Client: My target is a PaaI family thioesterase from Evansella: MNQTFKANELVTVVTENRKPPNCDITLNIQPVKAENGIAEAVWQVDEKFINGVGVAMGGYVASAADITMAYAVSSLLESSESFFSINLQTTFHKPVAVGEAVVEAKVEKKGRKVAYLIAEVKQNGKLAATVHSSVMIINNEE

My starting binder is this nanobody: QVQLQESGGGLVQAGGSLRLSCAASGSISSINTMGWYRQAPGKQREFVAISLFENLNYAGSVKGRFTISRDNAKNTVYLQMNSLEPEDTAVYYCNVFVLGTRYWGQGTQVTVSA

In silico complex, binder last:
Amino acid sequence: MNQTFKANELVTVVTENRKPPNCDITLNIQPVKAENGIAEAVWQVDEKFINGVGVAMGGYVASAADITMAYAVSSLLESSESFFSINLQTTFHKPVAVGEAVVEAKVEKKGRKVAYLIAEVKQNGKLAATVHSSVMIINNEE
Amino acid sequence: QVQLQESGGGLVQAGGSLRLSCAASGSISSINTMGWYRQAPGKQREFVAISLFENLNYAGSVKGRFTISRDNAKNTVYLQMNSLEPEDTAVYYCNVFVLGTRYWGQGTQVTVSA
Repeated sequence: MNQTFKANELVTVVTENRKPPNCDITLNIQPVKAENGIAEAVWQVDEKFINGVGVAMGGYVASAADITMAYAVSSLLESSESFFSINLQTTFHKPVAVGEAVVEAKVEKKGRKVAYLIAEVKQNGKLAATVHSSVMIINNEE
Repeated sequence: QVQLQESGGGLVQAGGSLRLSCAASGSISSINTMGWYRQAPGKQREFVAISLFENLNYAGSVKGRFTISRDNAKNTVYLQMNSLEPEDTAVYYCNVFVLGTRYWGQGTQVTVSA
């Protein structure tokens, strides 16, 4: 059964060791920090994520960042708030190979209606991708 | 405040089997994510297997030969290693994440002779 969260409660995957959403499990993403607008996750890049030329498909790299950014924004939300992505923009610097990668995400700025998020995907100490996203903040108590 | 105790390493001939164990103890009621890494001489520590809830993942080099399993009541993870090859020789480390902190065991040596 798919587990759903209030947007501000996604951080309880880290703080209360709750089972994460299905997308985290499917992508082998383990969130390890989610507080104060900052999140970190460990990504176990499996053979199933590798494209036809031997590196992780860019869409999976962007998705790992997207998941991690959700935890970062969740840590700043009020219980009445949720969010939706407006965009997701990825710059690929180096290929990602099978093995462990680390994703670090941060809310760079949170306004009333829009938040700006950044993430970095690193592998073996090297920056592999930079990801930027804007999200719409929705207040559900009205 | 998590302590990890690995056991089960040793010397084995190629084609043989070993079973590694890692027991977690400390201030936690359960551990949902546990994994195994290894480090061969002169190489970086590399991923071997992870149990992320019910999702089991393996490095390609061990797929079909190694099996990760768990006993949640004992907070213990196992790595059954079959059809061992000399290239599997390494120190094997247990790894968990709890509340944003990564914990490592001290490692157990596995040596596979030709």

What is the site like?

Consultant: It includes the target's Asn17 to Pro20 loop, Ile25 and Asn28, strand residues such as Gln30, Val32 and Gln44, and the acidic Asp46 and Glu100. Numbering runs sequentially along each chain, with no antibody scheme. All structures and outcomes here are computed, not measured. Each round changes the parent, the best design so far.

Client: True or false: threonine in place of Ile31, with asparagine in place of Gly100, would cost the binder some binding.

Consultant: True, binding is predicted to drop. Ile31 in CDR1 only brushes target Asn17, and Gly100 in CDR3 grazes target Val14 and Val32. The variant has no reliable pose, and those faint contacts don't explain why.

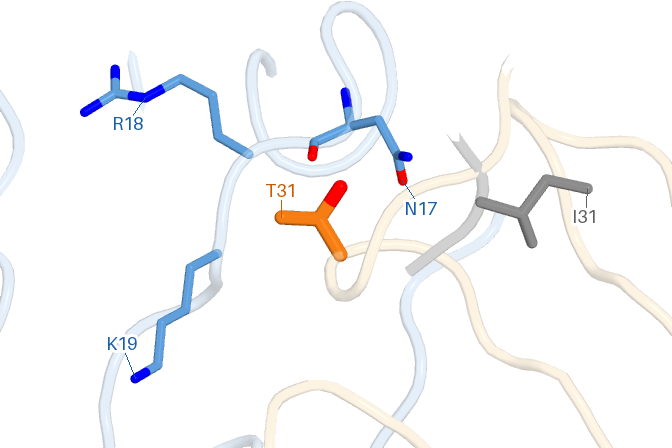
Threonine (orange) in place of Ile31 (gray), overlaid on the parent's pose, with target Asn17, Arg18 and Lys19 (blue). Throughout, dashed lines are the polar contacts of just the one model drawn; the description keeps to bonds found in a majority of the models.

Client: I'd welcome your opinion on whether leucine in place of Asn55 pushes affinity up or down.

Consultant: Down, by prediction. Asn55 in CDR2 hydrogen-bonds to target Asn28 and the backbone of target Ile25. Leucine is similar in size, but its side chain cannot make those bonds, which may be why no convincing pose emerges.

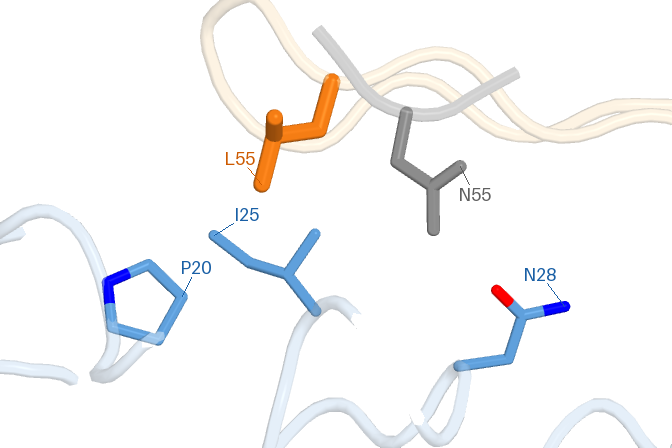
Leucine in place of Asn55, with target Pro20, Ile25 and Asn28.

Client: I only have budget for improvements. Does valine in place of Leu99, with isoleucine in place of Gly100, qualify?

Consultant: It doesn't; predicted binding goes down. Both original CDR3 residues lightly touch the target around Val14, and the variant cannot be placed with confidence. Side chains that branch near the backbone may restrict the loop's shape.

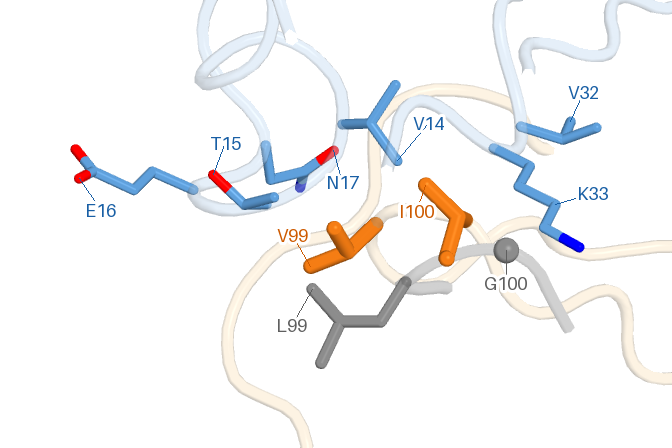
Valine in place of Leu99 and isoleucine in place of Gly100, overlaid on the parent's pose near target Val14, Thr15 and Val32.

Client: Were the binder to carry threonine in place of Ser30 and methionine in place of Asn55, how would it fare?

Consultant: Likely worse than the parent, with no dependable pose predicted. Ser30 in CDR1 scarcely meets target Asn17, whereas methionine gives up Asn55's bonds to target Ile25 and Asn28. I suspect that loss, though the changes aren't separated.

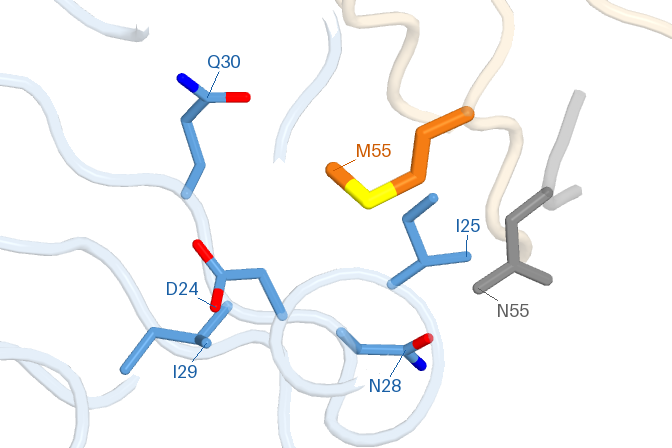
Methionine in place of Asn55, with target Ile25 and Asn28.

Client: Would threonine in place of Asn55, with asparagine in place of Leu99, tighten or loosen the grip?

Consultant: Loosen it, the prediction says, leaving the pose uncertain. Threonine is polar but may be too short to bridge target Ile25 and Asn28. Losing Leu99's light touch on target Val14 and Thr15 could also matter.

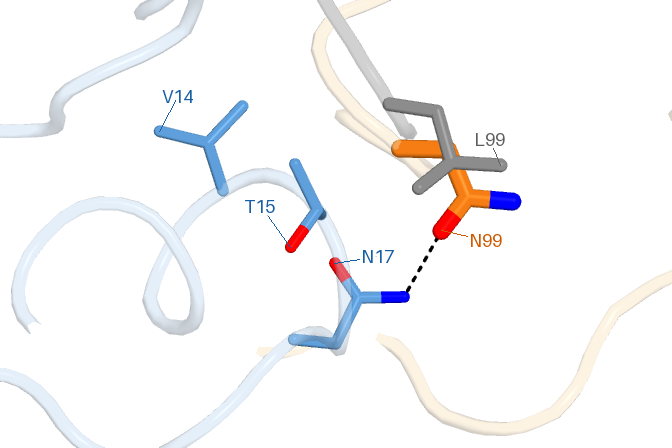
Asparagine in place of Leu99, with target Val14, Thr15 and Asn17.

Client: True or false: valine in place of Gly100, alone, would cost some binding.

Consultant: True, computed binding falls. Glycine just skims target Val14 and Val32, and valine yields no trustworthy pose despite those hydrophobic neighbours. Perhaps the loop needs glycine's flexibility or small size, which also fits the asparagine and isoleucine variants.

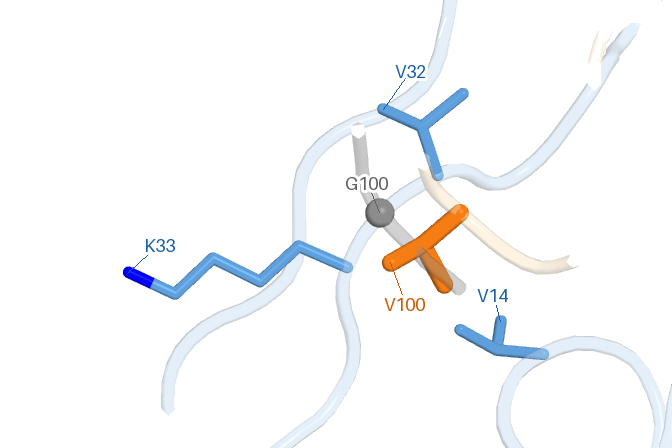
Valine in place of Gly100, with target Val14, Val32 and Lys33.

Client: In your opinion, does phenylalanine in place of Ser30, with serine in place of Asn57, push affinity up or down?

Consultant: Up, as modelled, so this becomes the parent. Position 30 goes from grazing target Asn17 to a backbone hydrogen bond with it. Ser57 in CDR2 keeps asparagine's bond to target Asn28 and adds one to Asp46. Binder Asn55 also gains a bond to target Lys48, and binder Phe53 meets target Ile25. Smaller serine may let CDR2 settle closer, but neither change can take sole credit.

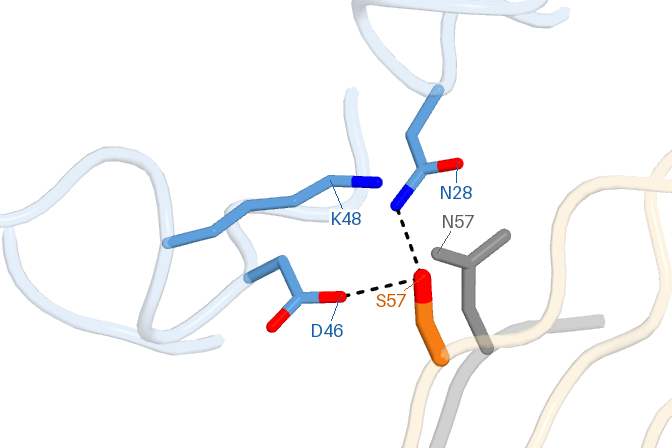
Serine in place of Asn57, with target Asn28, Asp46 and Lys48.

Client: Does phenylalanine in place of Leu56, with isoleucine in place of Leu99, earn a place in my budget?

Consultant: It doesn't; expected binding goes down. Position 56 in CDR2 hardly reaches target Asp46 either way. In this parent, Leu99 rests against target Glu16 and Asn17; isoleucine keeps the backbone bond to Asn17 but trades Glu16 for Thr15. That small shift doesn't clearly explain the loss.

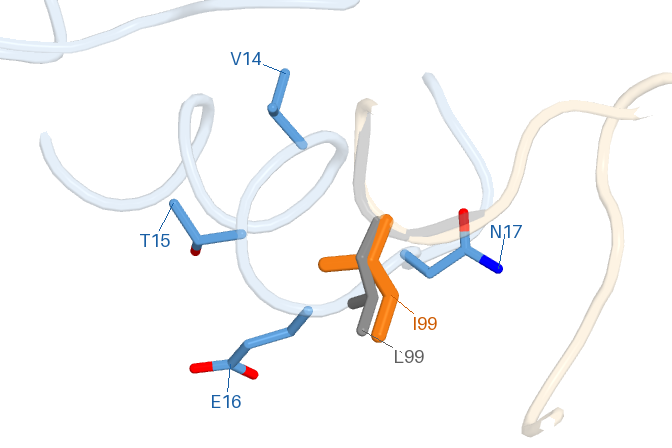
Isoleucine in place of Leu99, with target Thr15, Glu16 and Asn17.

Client: How would the binder fare with histidine in place of Ser57?

Consultant: Far worse than the parent, by prediction. Serine hydrogen-bonds to target Asn28 and Asp46, while histidine leaves no credible pose. Its ring is probably too bulky for that spot.

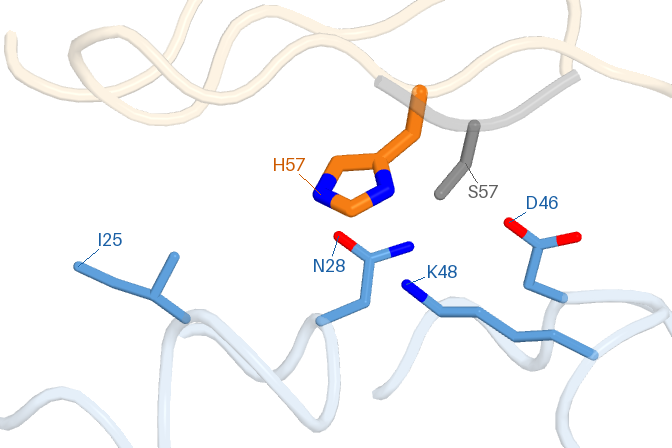
Histidine in place of Ser57, with target Asn28, Asp46 and Lys48.

Client: Would threonine in place of Leu52 tighten or loosen the grip?

Consultant: Loosen it, as computed. Leu52 in CDR2 lies against target Ile25 and Asn28, whereas threonine only grazes Asn28 and Gln30. Binder Phe47 gains contact with target Gln44, but that apparently cannot make up for the lost hydrophobic bulk.

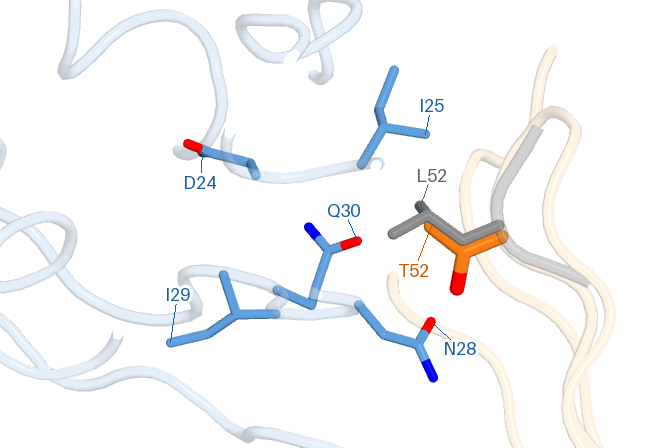
Threonine in place of Leu52, with target Ile25, Asn28 and Gln30.

Client: True or false: aspartate in place of Ser57 would cost some binding.

Consultant: True, a loss is predicted, and the pose becomes unreliable. Serine's hydroxyl can donate a hydrogen bond to target Asp46. Aspartate cannot, and its negative charge probably repels that residue.

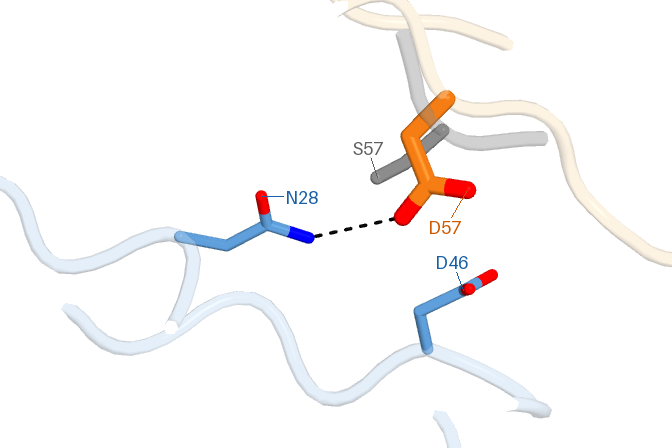
Aspartate in place of Ser57, with target Asn28 and Asp46.

Client: What's your view on glycine in place of Phe53: affinity up or down?

Consultant: Up, in the prediction, and this is the new parent. Phe53 in CDR2 leans on target Lys19, Pro20 and Ile25, while glycine makes no lasting contact. However, binder Phe30 now meets target Lys19, binder Asn32 meets target Pro20, and binder Phe47 meets target Gln44. Removing the ring may let the surrounding surface fit better.

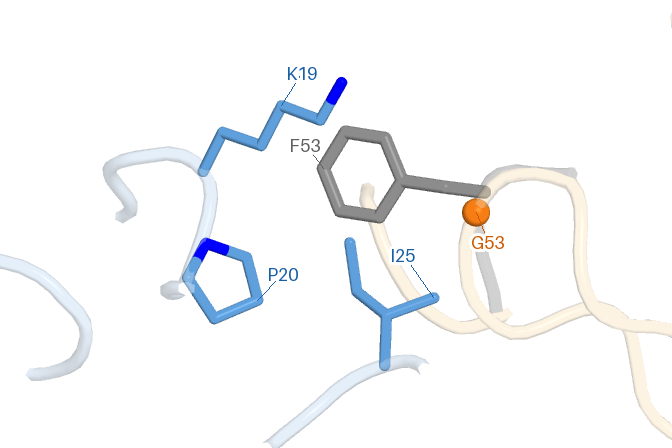
Glycine in place of Phe53, with target Lys19, Pro20 and Ile25.

Client: Does valine in place of Asn55, with arginine in place of Ser57, qualify for my budget?

Consultant: It doesn't; predicted binding falls sharply. Asn55 bonds to the target's Ile25 and Thr26 backbone and to its Asn28 and Lys48, while Ser57 links target Asn28 and Asp46. The variant has no reliable pose. Valine's side chain cannot hydrogen-bond, and arginine is probably too large, although its charge complements Asp46.

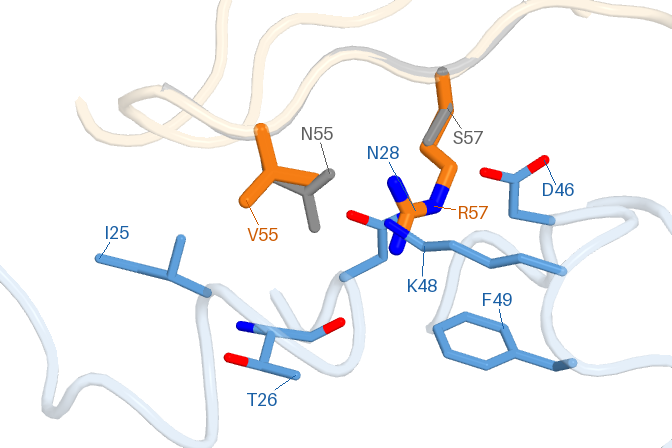
Valine in place of Asn55 and arginine in place of Ser57, overlaid on the parent's pose near target Ile25, Asn28, Asp46 and Lys48.

Client: Were the binder to carry threonine in place of Ser57, how would it compare?

Consultant: Likely worse than the parent, as modelled. Threonine keeps the bond to target Asn28 and still touches Asp46, but no longer hydrogen-bonds to it. Binder Asn55 also loses its bond to target Lys48. The extra methyl group seems enough to disturb this network.

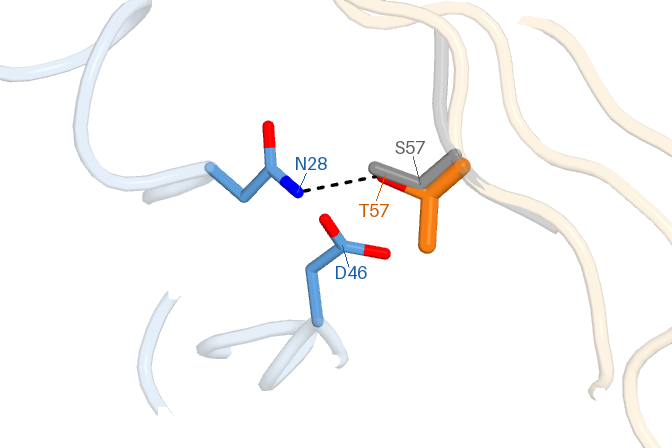
Threonine in place of Ser57, with target Asn28 and Asp46.

Client: Would phenylalanine in place of Leu52 tighten or loosen the grip?

Consultant: Tighten it, by prediction, so the change is kept. Leucine sits against target Ile25, Asn28 and Ile29; phenylalanine holds on to Asn28 and exchanges the others for Gln44. The broad ring may cover these amide side chains better, consistent with the setback from smaller threonine.

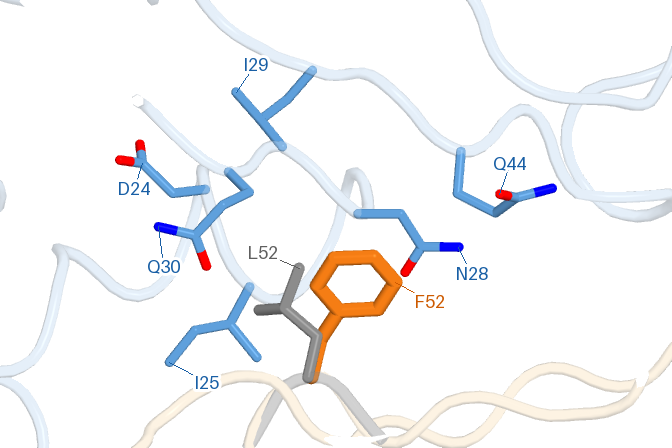
Phenylalanine in place of Leu52, with target Ile25, Asn28, Ile29 and Gln44.

Client: Which design comes out best overall?

Consultant: The one carrying Phe30, Phe52, Gly53 and Ser57: QVQLQESGGGLVQAGGSLRLSCAASGSISFINTMGWYRQAPGKQREFVAISFGENLSYAGSVKGRFTISRDNAKNTVYLQMNSLEPEDTAVYYCNVFVLGTRYWGQGTQVTVSA

It is predicted to bind far better than the starting design, with moderate confidence in the modelled interface.

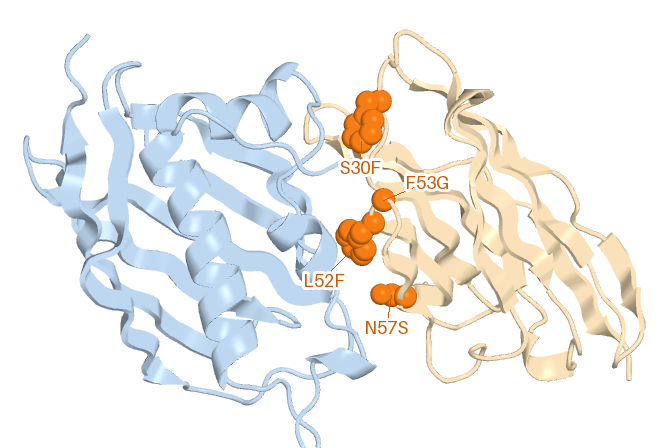
The whole final complex, with the target pale blue, the binder pale orange and side chains that differ from the start as orange spheres.

Client: So what does this target want from a binder?

Consultant: The predictions favor compact hydrogen-bonding side chains in CDR2: asparagine at 55 for the target's Ile25 and Thr26 backbone, Asn28 and Lys48, and serine at 57 for its Asn28 and Asp46. Nearby, they prefer an aromatic ring at 52 and glycine over phenylalanine at 53. Binder Phe30, Asn32 and Leu99 line the target from Glu16 to Pro20, though Phe30's own benefit is never isolated.

Other modelled contacts go untested. Binder Phe97 covers target Gln30, Val32 and Val42, binder Thr33 bonds to target Gln30, and framework Tyr37 and Phe47 meet target Gln44. Binder Lys63 and Arg102 form salt bridges with target Glu47 and Glu100, respectively.

On the binder, the predictions argue against hydrophobic replacements at 55, bulk, branching or negative charge at 57, and a small polar residue at 52. They also favor keeping Gly100 and, less certainly because it only changes alongside other residues, Leu99.